A cysteine in a glycine-rich loop, the first of a closely spaced pair, is the most distinctive residue of this site on the probable copper-transporting ATPase PacS from an unclassified Symploca. The binder is an antibody Fv.

Target: METIKLKIEGMGCNGCAAKVEKLIQGVAGVIECNVNFEVEQATVSYNPQKTNFARIQQAVKGAGYGASPTM

Starting design: VH: QVQLQQSGGGLVQPGGSMKIFCAASGFTFSTAFMDWVRQSPEKGLEWVAEIDIKALNYETYYAESVKGRFTITRDDSKSRMSLQMNSLRAEDTGIYYCSGYHGYGDYWGQGTTVTVSS VL: DIQLTQTPLSLPVSLGDQASISCRSSQSLNPSSPSNSLHWYLQKPGQSPKLLIYKTSTRASGVPDRFSGSGSGTDFTLKISSVEAEDLGVYFCSQGYHEITFGGGTKLEIK

Predicted starting complex, target first:
């Protein structure tokens, strides 16, 4: 299990954080995702045998949000 | 220019049906989450329904007061959203706004009046 | 279900006055939670609502710095440091996701 943090850009709406959390949780191999709306950051735990950072990032980017690593 | 242009509305008797529409331009409609919000003097602003984007399987959500009577749909190829309203009641009377959001964008249509009166 | 209570219902002012509008939530709002952020909208006469402040204190694009938002827990405030004619209308607080809850509104009007 690996854990990463993503800075999420474009969460300027009252439902955006919940939508981003749902998008990331929909990626096969993601174990847990928590989005902190106040700091615009997602903390994601995943199985590195099933997925990777690039696939998680693309799920967010494919929906029109920005996503970049913070660590 | 971002624009949500609404159409439809008018007078309908209780128990009747009506469909209202929202057409988008000036932004990428397919990435926006879309809502209907209504306004009346008695209840103020009241959220009615939401439809998700394709990446979230176009999932739909309804206020308890309209569940089973209203259906929200979208057609991303035409940049259009609609609300089918069945079994209308006097308390459904109001101004209906379509609203959309994505990123820092907050988009609202001009409103369309639905009057349910016998 | 969360209820938002705004006070006052009507706020008569003179141009140039400071204005303060309150929104109280029936449950504590956690600003780090995706669905618990508080927002403010302005509806000018004859217009649809427009987002003014999101996430308690962040001004939307194009909103003048005379508008400020603050608060935590159950108590939230919108302040206008010097009211201008273009600020007149009805202010609404809101919160939530899917089941969006709006406050009842505060009408800012000339004395």

Every structure and outcome here is a model's best guess, computed and never measured. Numbering runs sequentially along each chain, without an antibody scheme. Binder residues are marked heavy or light, and unmarked residues belong to the target.

Round 1. Following heavy F33->Y and heavy L56->I, the binder is predicted to bind more weakly. Heavy F33 in CDR-H1 lies against K19, while heavy L56 in CDR-H2 covers K19, K22 and L23 on the same helix. With an added hydroxyl at one and shifted branching at the other, the variant finds no reliable pose, so neither edit can be singled out.

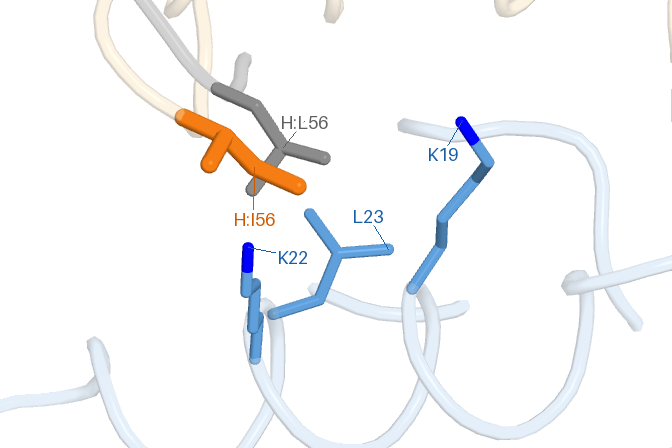
Heavy L56->I beside K19, K22 and L23, with the old side chain gray, the new one orange and target residues blue. Throughout, dashed lines are the polar contacts of just the one model drawn; the description keeps to bonds found in a majority of the models.

Round 2. Carrying heavy H102->I and light Y97->G, the modelled complex appears about as stable as the running best. Heavy H102 gives up its hydrogen bond to the A63 backbone and its packing on G64 and Y65, and light Y97 its contact with G15, A18 and K19. The pose shifts, and heavy Y104 gains hydrogen bonds to the G10 backbone and E40, perhaps compensating. Neither edit is kept.

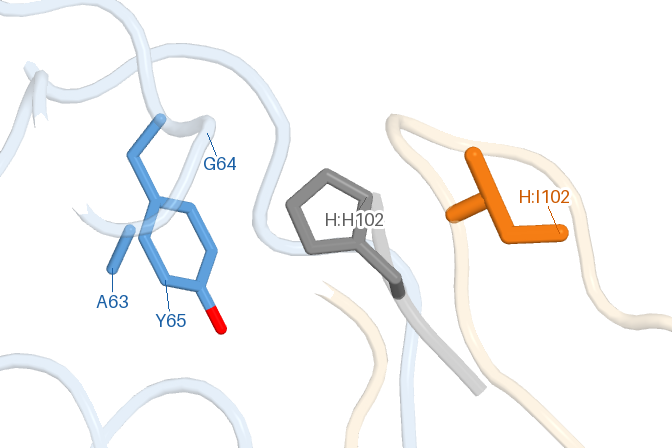
Heavy H102->I near A63, G64 and Y65.

Round 3. The variant with heavy F33->R and light H98->A behaves as a severely compromised binder in the prediction. Light H98 only grazes K19, whereas heavy F33 rests on it. An arginine there could repel the lysine, but without a dependable pose that remains an inference.

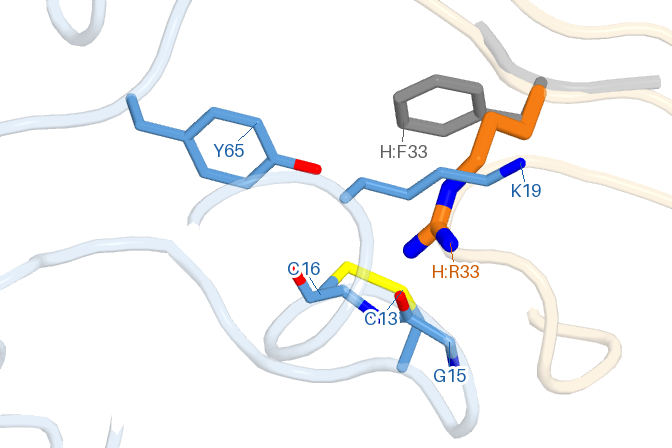
Heavy F33->R, laid onto the earlier pose, with C13, G15, C16, K19 and Y65.

Round 4. Next to the running best, the variant with heavy L56->F and heavy G103->L is expected to bind worse. Heavy G103 in CDR-H3 forms backbone hydrogen bonds with G10 and G12, a close approach that may leave little room for leucine. Heavy 56 also grows against the helix, and no convincing placement emerges.

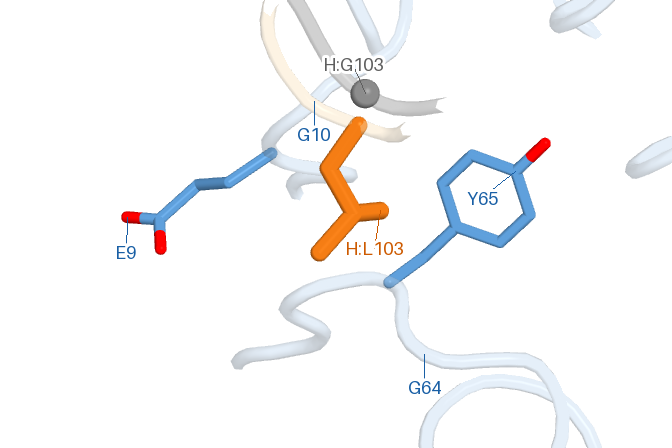
Heavy G103->L with E9, G10, G64 and Y65.

Round 5. Following heavy Y104->F and light H39->F, the binder is predicted to bind more strongly. Light H39 packs against N14, while the less polar phenylalanine spreads across G12, C13, N14 and F37, and light S94 gains a hydrogen bond to N14. Heavy 104 leaves G10 and G12 and merely brushes G64, and heavy H102 loses its hold around A63. Better coverage of the cysteine loop plausibly outweighs these losses. Both edits enter the running best.

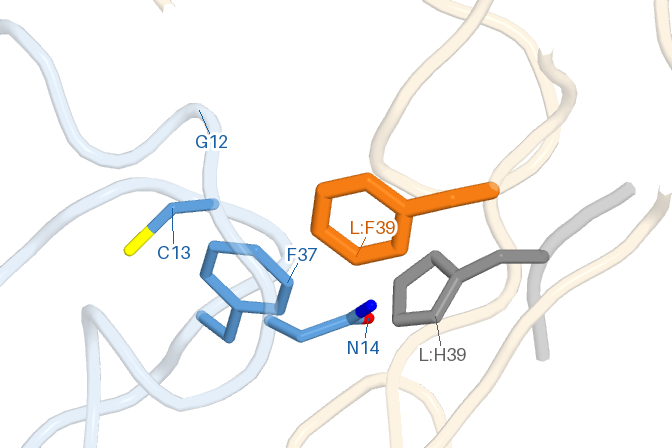
Light H39->F with G12, C13, N14 and F37.

Round 6. Carrying heavy F33->N and light S94->T, the computed complex appears about as stable as the running best. The asparagine retains contact with K19 but not Y65, and the threonine loses the hydrogen bond to N14. Heavy D52 drops its salt bridge to K22, while light Y97 gains a hydrogen bond to K19. A smaller neutral residue seems tolerable at heavy 33 here, but the running best stands.

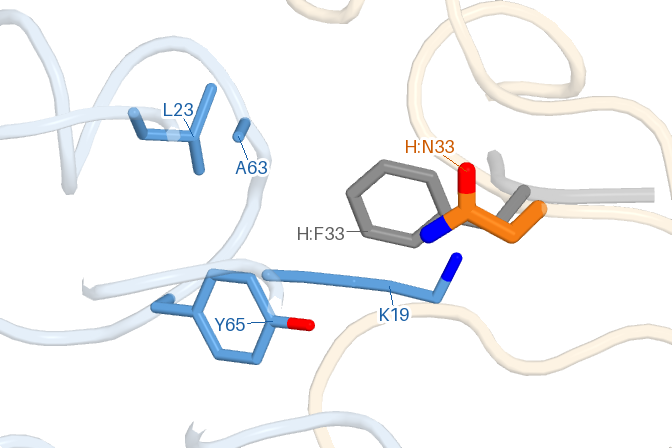
Heavy F33->N with K19, L23, A63 and Y65.

Round 7. The variant with heavy F33->Y and light G96->D is modelled as a much poorer binder. Light G96 in CDR-L3 just skims N14 and G15, where aspartate could introduce both crowding and a buried charge. Tyrosine at heavy 33 again accompanies an uncertain pose, so either edit could be responsible.

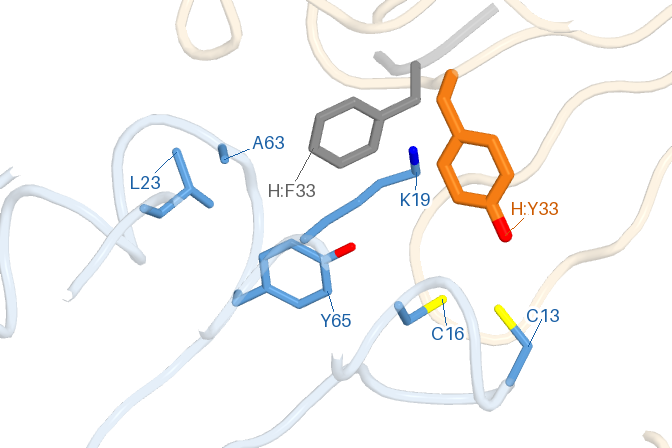
Heavy F33->Y with C13, C16, K19, L23, A63 and Y65.

Round 8. Next to the running best, the variant with heavy A55->M and light F39->H is predicted to bind worse. Methionine reaches L23, A59, G62 and A63, where alanine hardly meets L23. The restored histidine hydrogen-bonds to N14 but abandons G12, C13 and F37, and light S94 loses its bond to N14. Together with round 5, this suggests that phenylalanine suits light 39, although neither round isolates it.

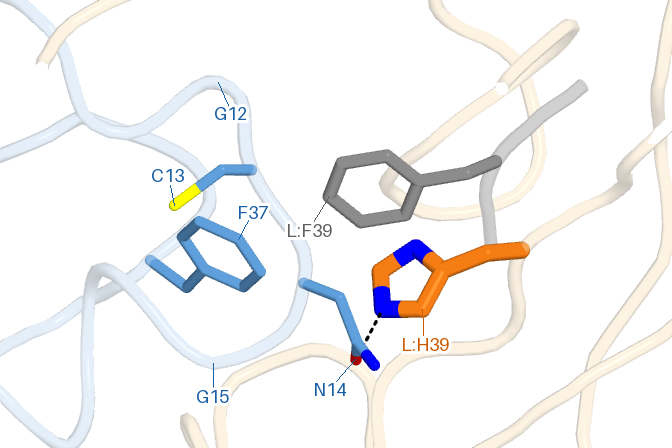
Light F39->H with G12, C13, N14, G15 and F37.

Round 9. Following heavy L56->F alone, predicted binding is far weaker. The leucine sits against K22 and L23, and with phenylalanine the model cannot settle on a pose. This patch of helix seems to suit leucine's particular shape, which would also fit rounds 1 and 4.

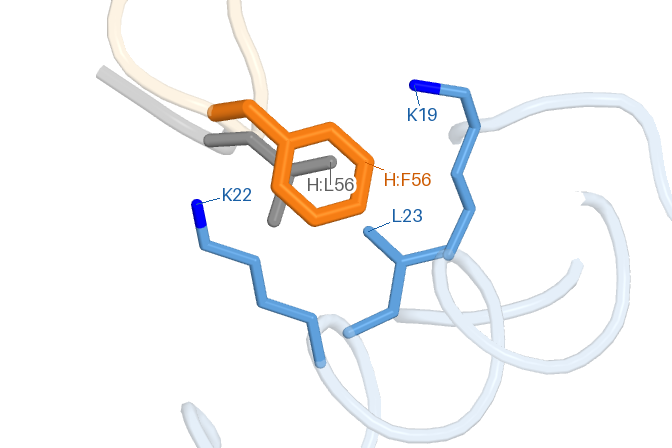
Heavy L56->F with K19, K22 and L23.

Round 10. Carrying heavy Y101->K and light Y97->R, the modelled complex appears more stable than the running best. Heavy Y101 hydrogen-bonds to the G10 backbone and packs on G10, G12, C13 and C16, whereas the lysine lies along C13 and N14. Light R97 keeps only a faint touch on A18, and heavy D52 and heavy L56 close in on K19. Neither new charge forms a salt bridge with the target, and the contacts do not clearly explain the gain. Both edits carry forward.

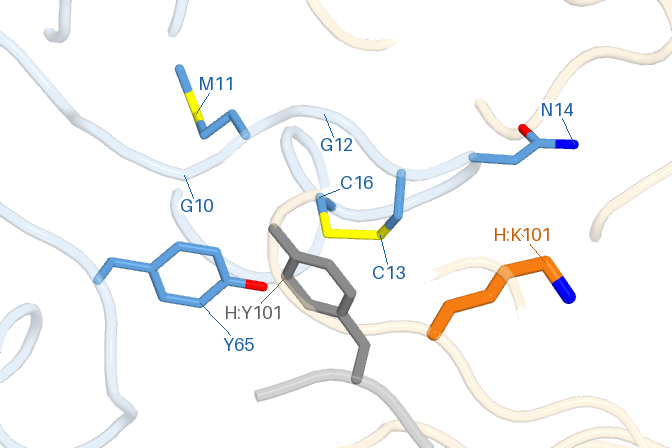
Heavy Y101->K with G10, M11, G12, C13, N14, C16 and Y65.

Round 11. Variant heavy I53->F behaves as a greatly improved binder in the prediction. Isoleucine in this CDR-H2 position reaches only A63, while phenylalanine spans L23 and A63, probably covering a hydrophobic patch between two helices. Across the interface, light S35 gains a hydrogen bond to the V35 backbone and light T56 one to E38, suggesting that the whole Fv seats better. This becomes the running best.

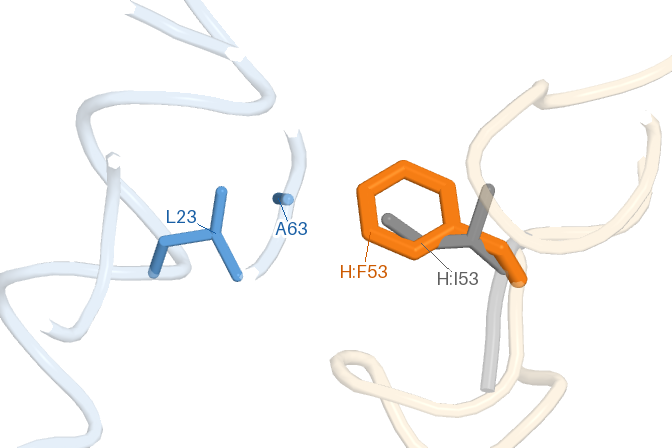
Heavy I53->F with L23 and A63.

Round 12. Next to the running best, the variant with heavy G103->I and light G96->A is expected to bind far worse. Both glycines hydrogen-bond to the loop through their backbones, heavy G103 to G12 and C13, and light G96 to N14. The isoleucine instead packs on G10, G64 and Y65, and the alanine merely leans on N14. Side-chain packing appears a poor exchange for those bonds.

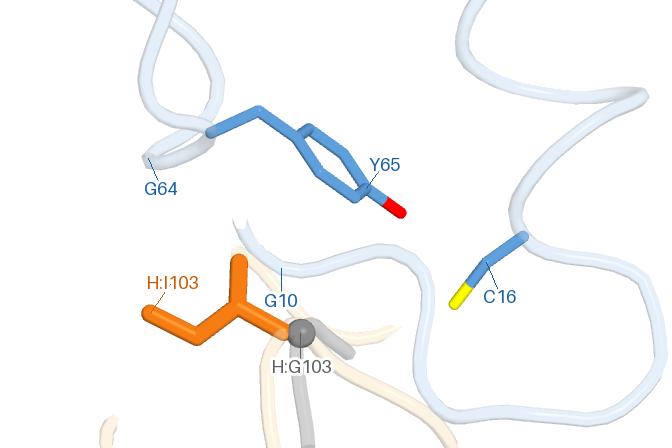
Heavy G103->I with G10, C16, G64 and Y65.

Round 13. Following heavy F53->W and heavy G105->V, the binder is predicted to bind more weakly. Tryptophan keeps L23 but trades A63 for K19, and light S35 loses its bond to the V35 backbone. Heavy 105 scarcely meets C13 either way, though its neighbor heavy D106 gains contacts with C13 and N14. The larger ring may fit less well, or valine may reshape CDR-H3.

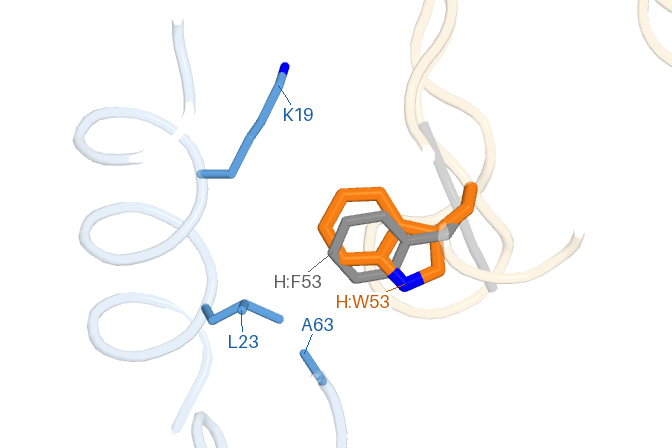
Heavy F53->W with K19, L23 and A63.

Round 14. Carrying light P34->F and light S37->D, the computed complex appears less stable than the running best. In CDR-L1, the proline nestles against A17, A18 and E21, whereas phenylalanine only glances off N36 and E38. Aspartate stays against F37 but loses the serine's hydrogen bond to E38, which it may repel. Light S35 and light T56 also lose their bonds to V35 and E38.

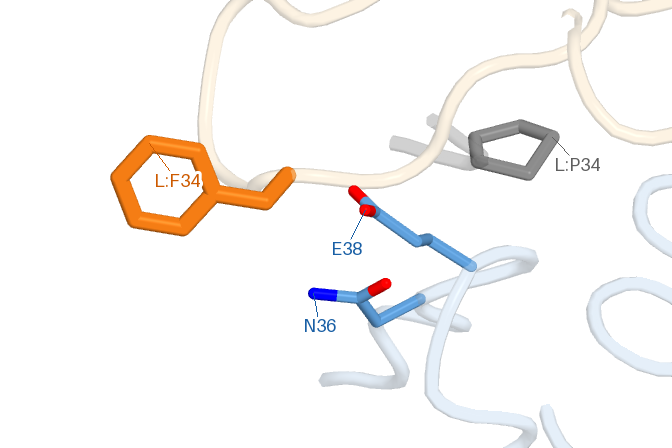
Light P34->F near N36 and E38, with the old binder laid onto the new pose.

Round 15. The variant with heavy F33->V and heavy G103->H is modelled as a badly compromised binder. Heavy F33 now covers C13, G15, C16 and K19, of which valine retains only K19. Histidine, like isoleucine before it, turns to G10, G64 and Y65, and despite bonding to the G64 backbone it forfeits the pairing with G12 and C13. Either loss could matter.

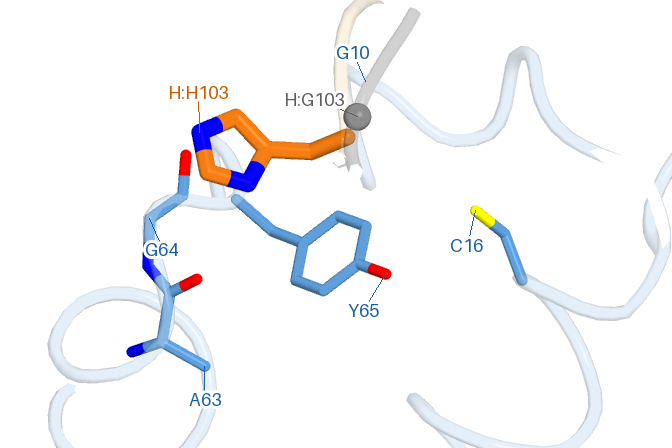
Heavy G103->H with G10, C16, A63, G64 and Y65.

Round 16. Next to the running best, the heavy K101->N variant is predicted to bind far worse. The shorter asparagine touches C13 but not N14. Heavy G103 loses its backbone bond to C13, heavy F104 leaves G12, and light S35 releases V35. Lysine's reach or charge may help hold CDR-H3 against the loop.

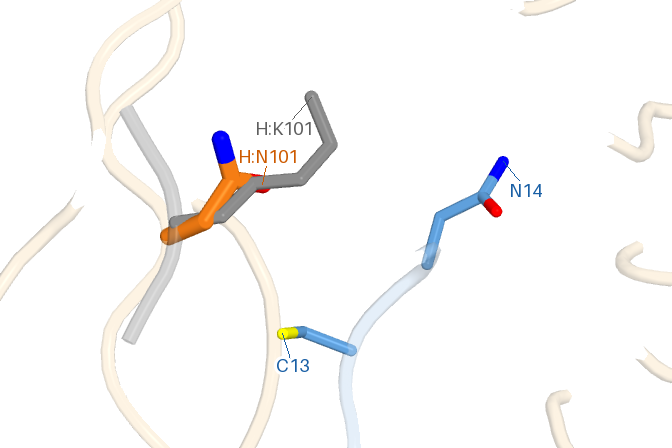
Heavy K101->N with C13 and N14.

The best design overall comes from round 11, with a confidently modelled interface and far stronger predicted binding than the start. It carries heavy I53->F, heavy Y101->K, heavy Y104->F, light H39->F and light Y97->R.

Final design: VH: QVQLQQSGGGLVQPGGSMKIFCAASGFTFSTAFMDWVRQSPEKGLEWVAEIDFKALNYETYYAESVKGRFTITRDDSKSRMSLQMNSLRAEDTGIYYCSGKHGFGDYWGQGTTVTVSS VL: DIQLTQTPLSLPVSLGDQASISCRSSQSLNPSSPSNSLFWYLQKPGQSPKLLIYKTSTRASGVPDRFSGSGSGTDFTLKISSVEAEDLGVYFCSQGRHEITFGGGTKLEIK

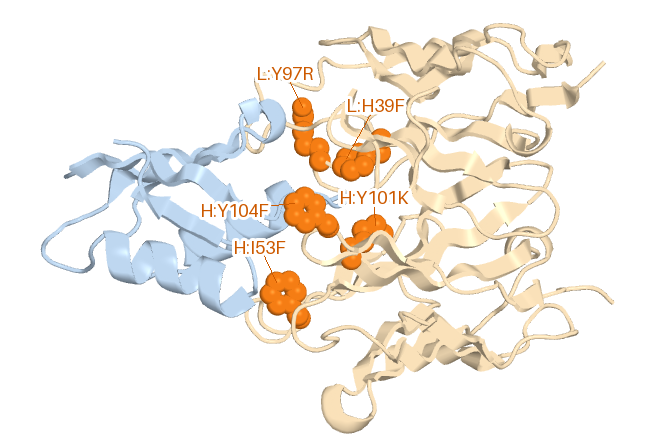
The whole final complex, with the target pale blue, the binder pale orange and side chains that differ from the start as orange spheres.

The predictions favor a close fit around the loop from G12 to N14. Glycines at heavy 103 and light 96 supply backbone hydrogen bonds, phenylalanines at heavy 33 and light 39 flank C13, and lysine at heavy 101 lies along C13 and N14. On the helices, they favor phenylalanine at heavy 53 over L23 and A63, with leucine at heavy 56. The acidic heavy E50 and heavy D52, never varied, meet K19, and heavy D52 also meets K22. In CDR-L1, proline at light 34 fits the helix, and small neutral hydrogen-bonders at light 35 and light 37 suit the stretch from V35 to E38.

The clearest things to avoid are phenylalanine at heavy 56 and asparagine at heavy 101, each tested alone. Paired edits also argue, less firmly, against replacing either interface glycine, tyrosine or arginine at heavy 33, tryptophan at heavy 53, a bulky ring at light 34, and an acid facing E38.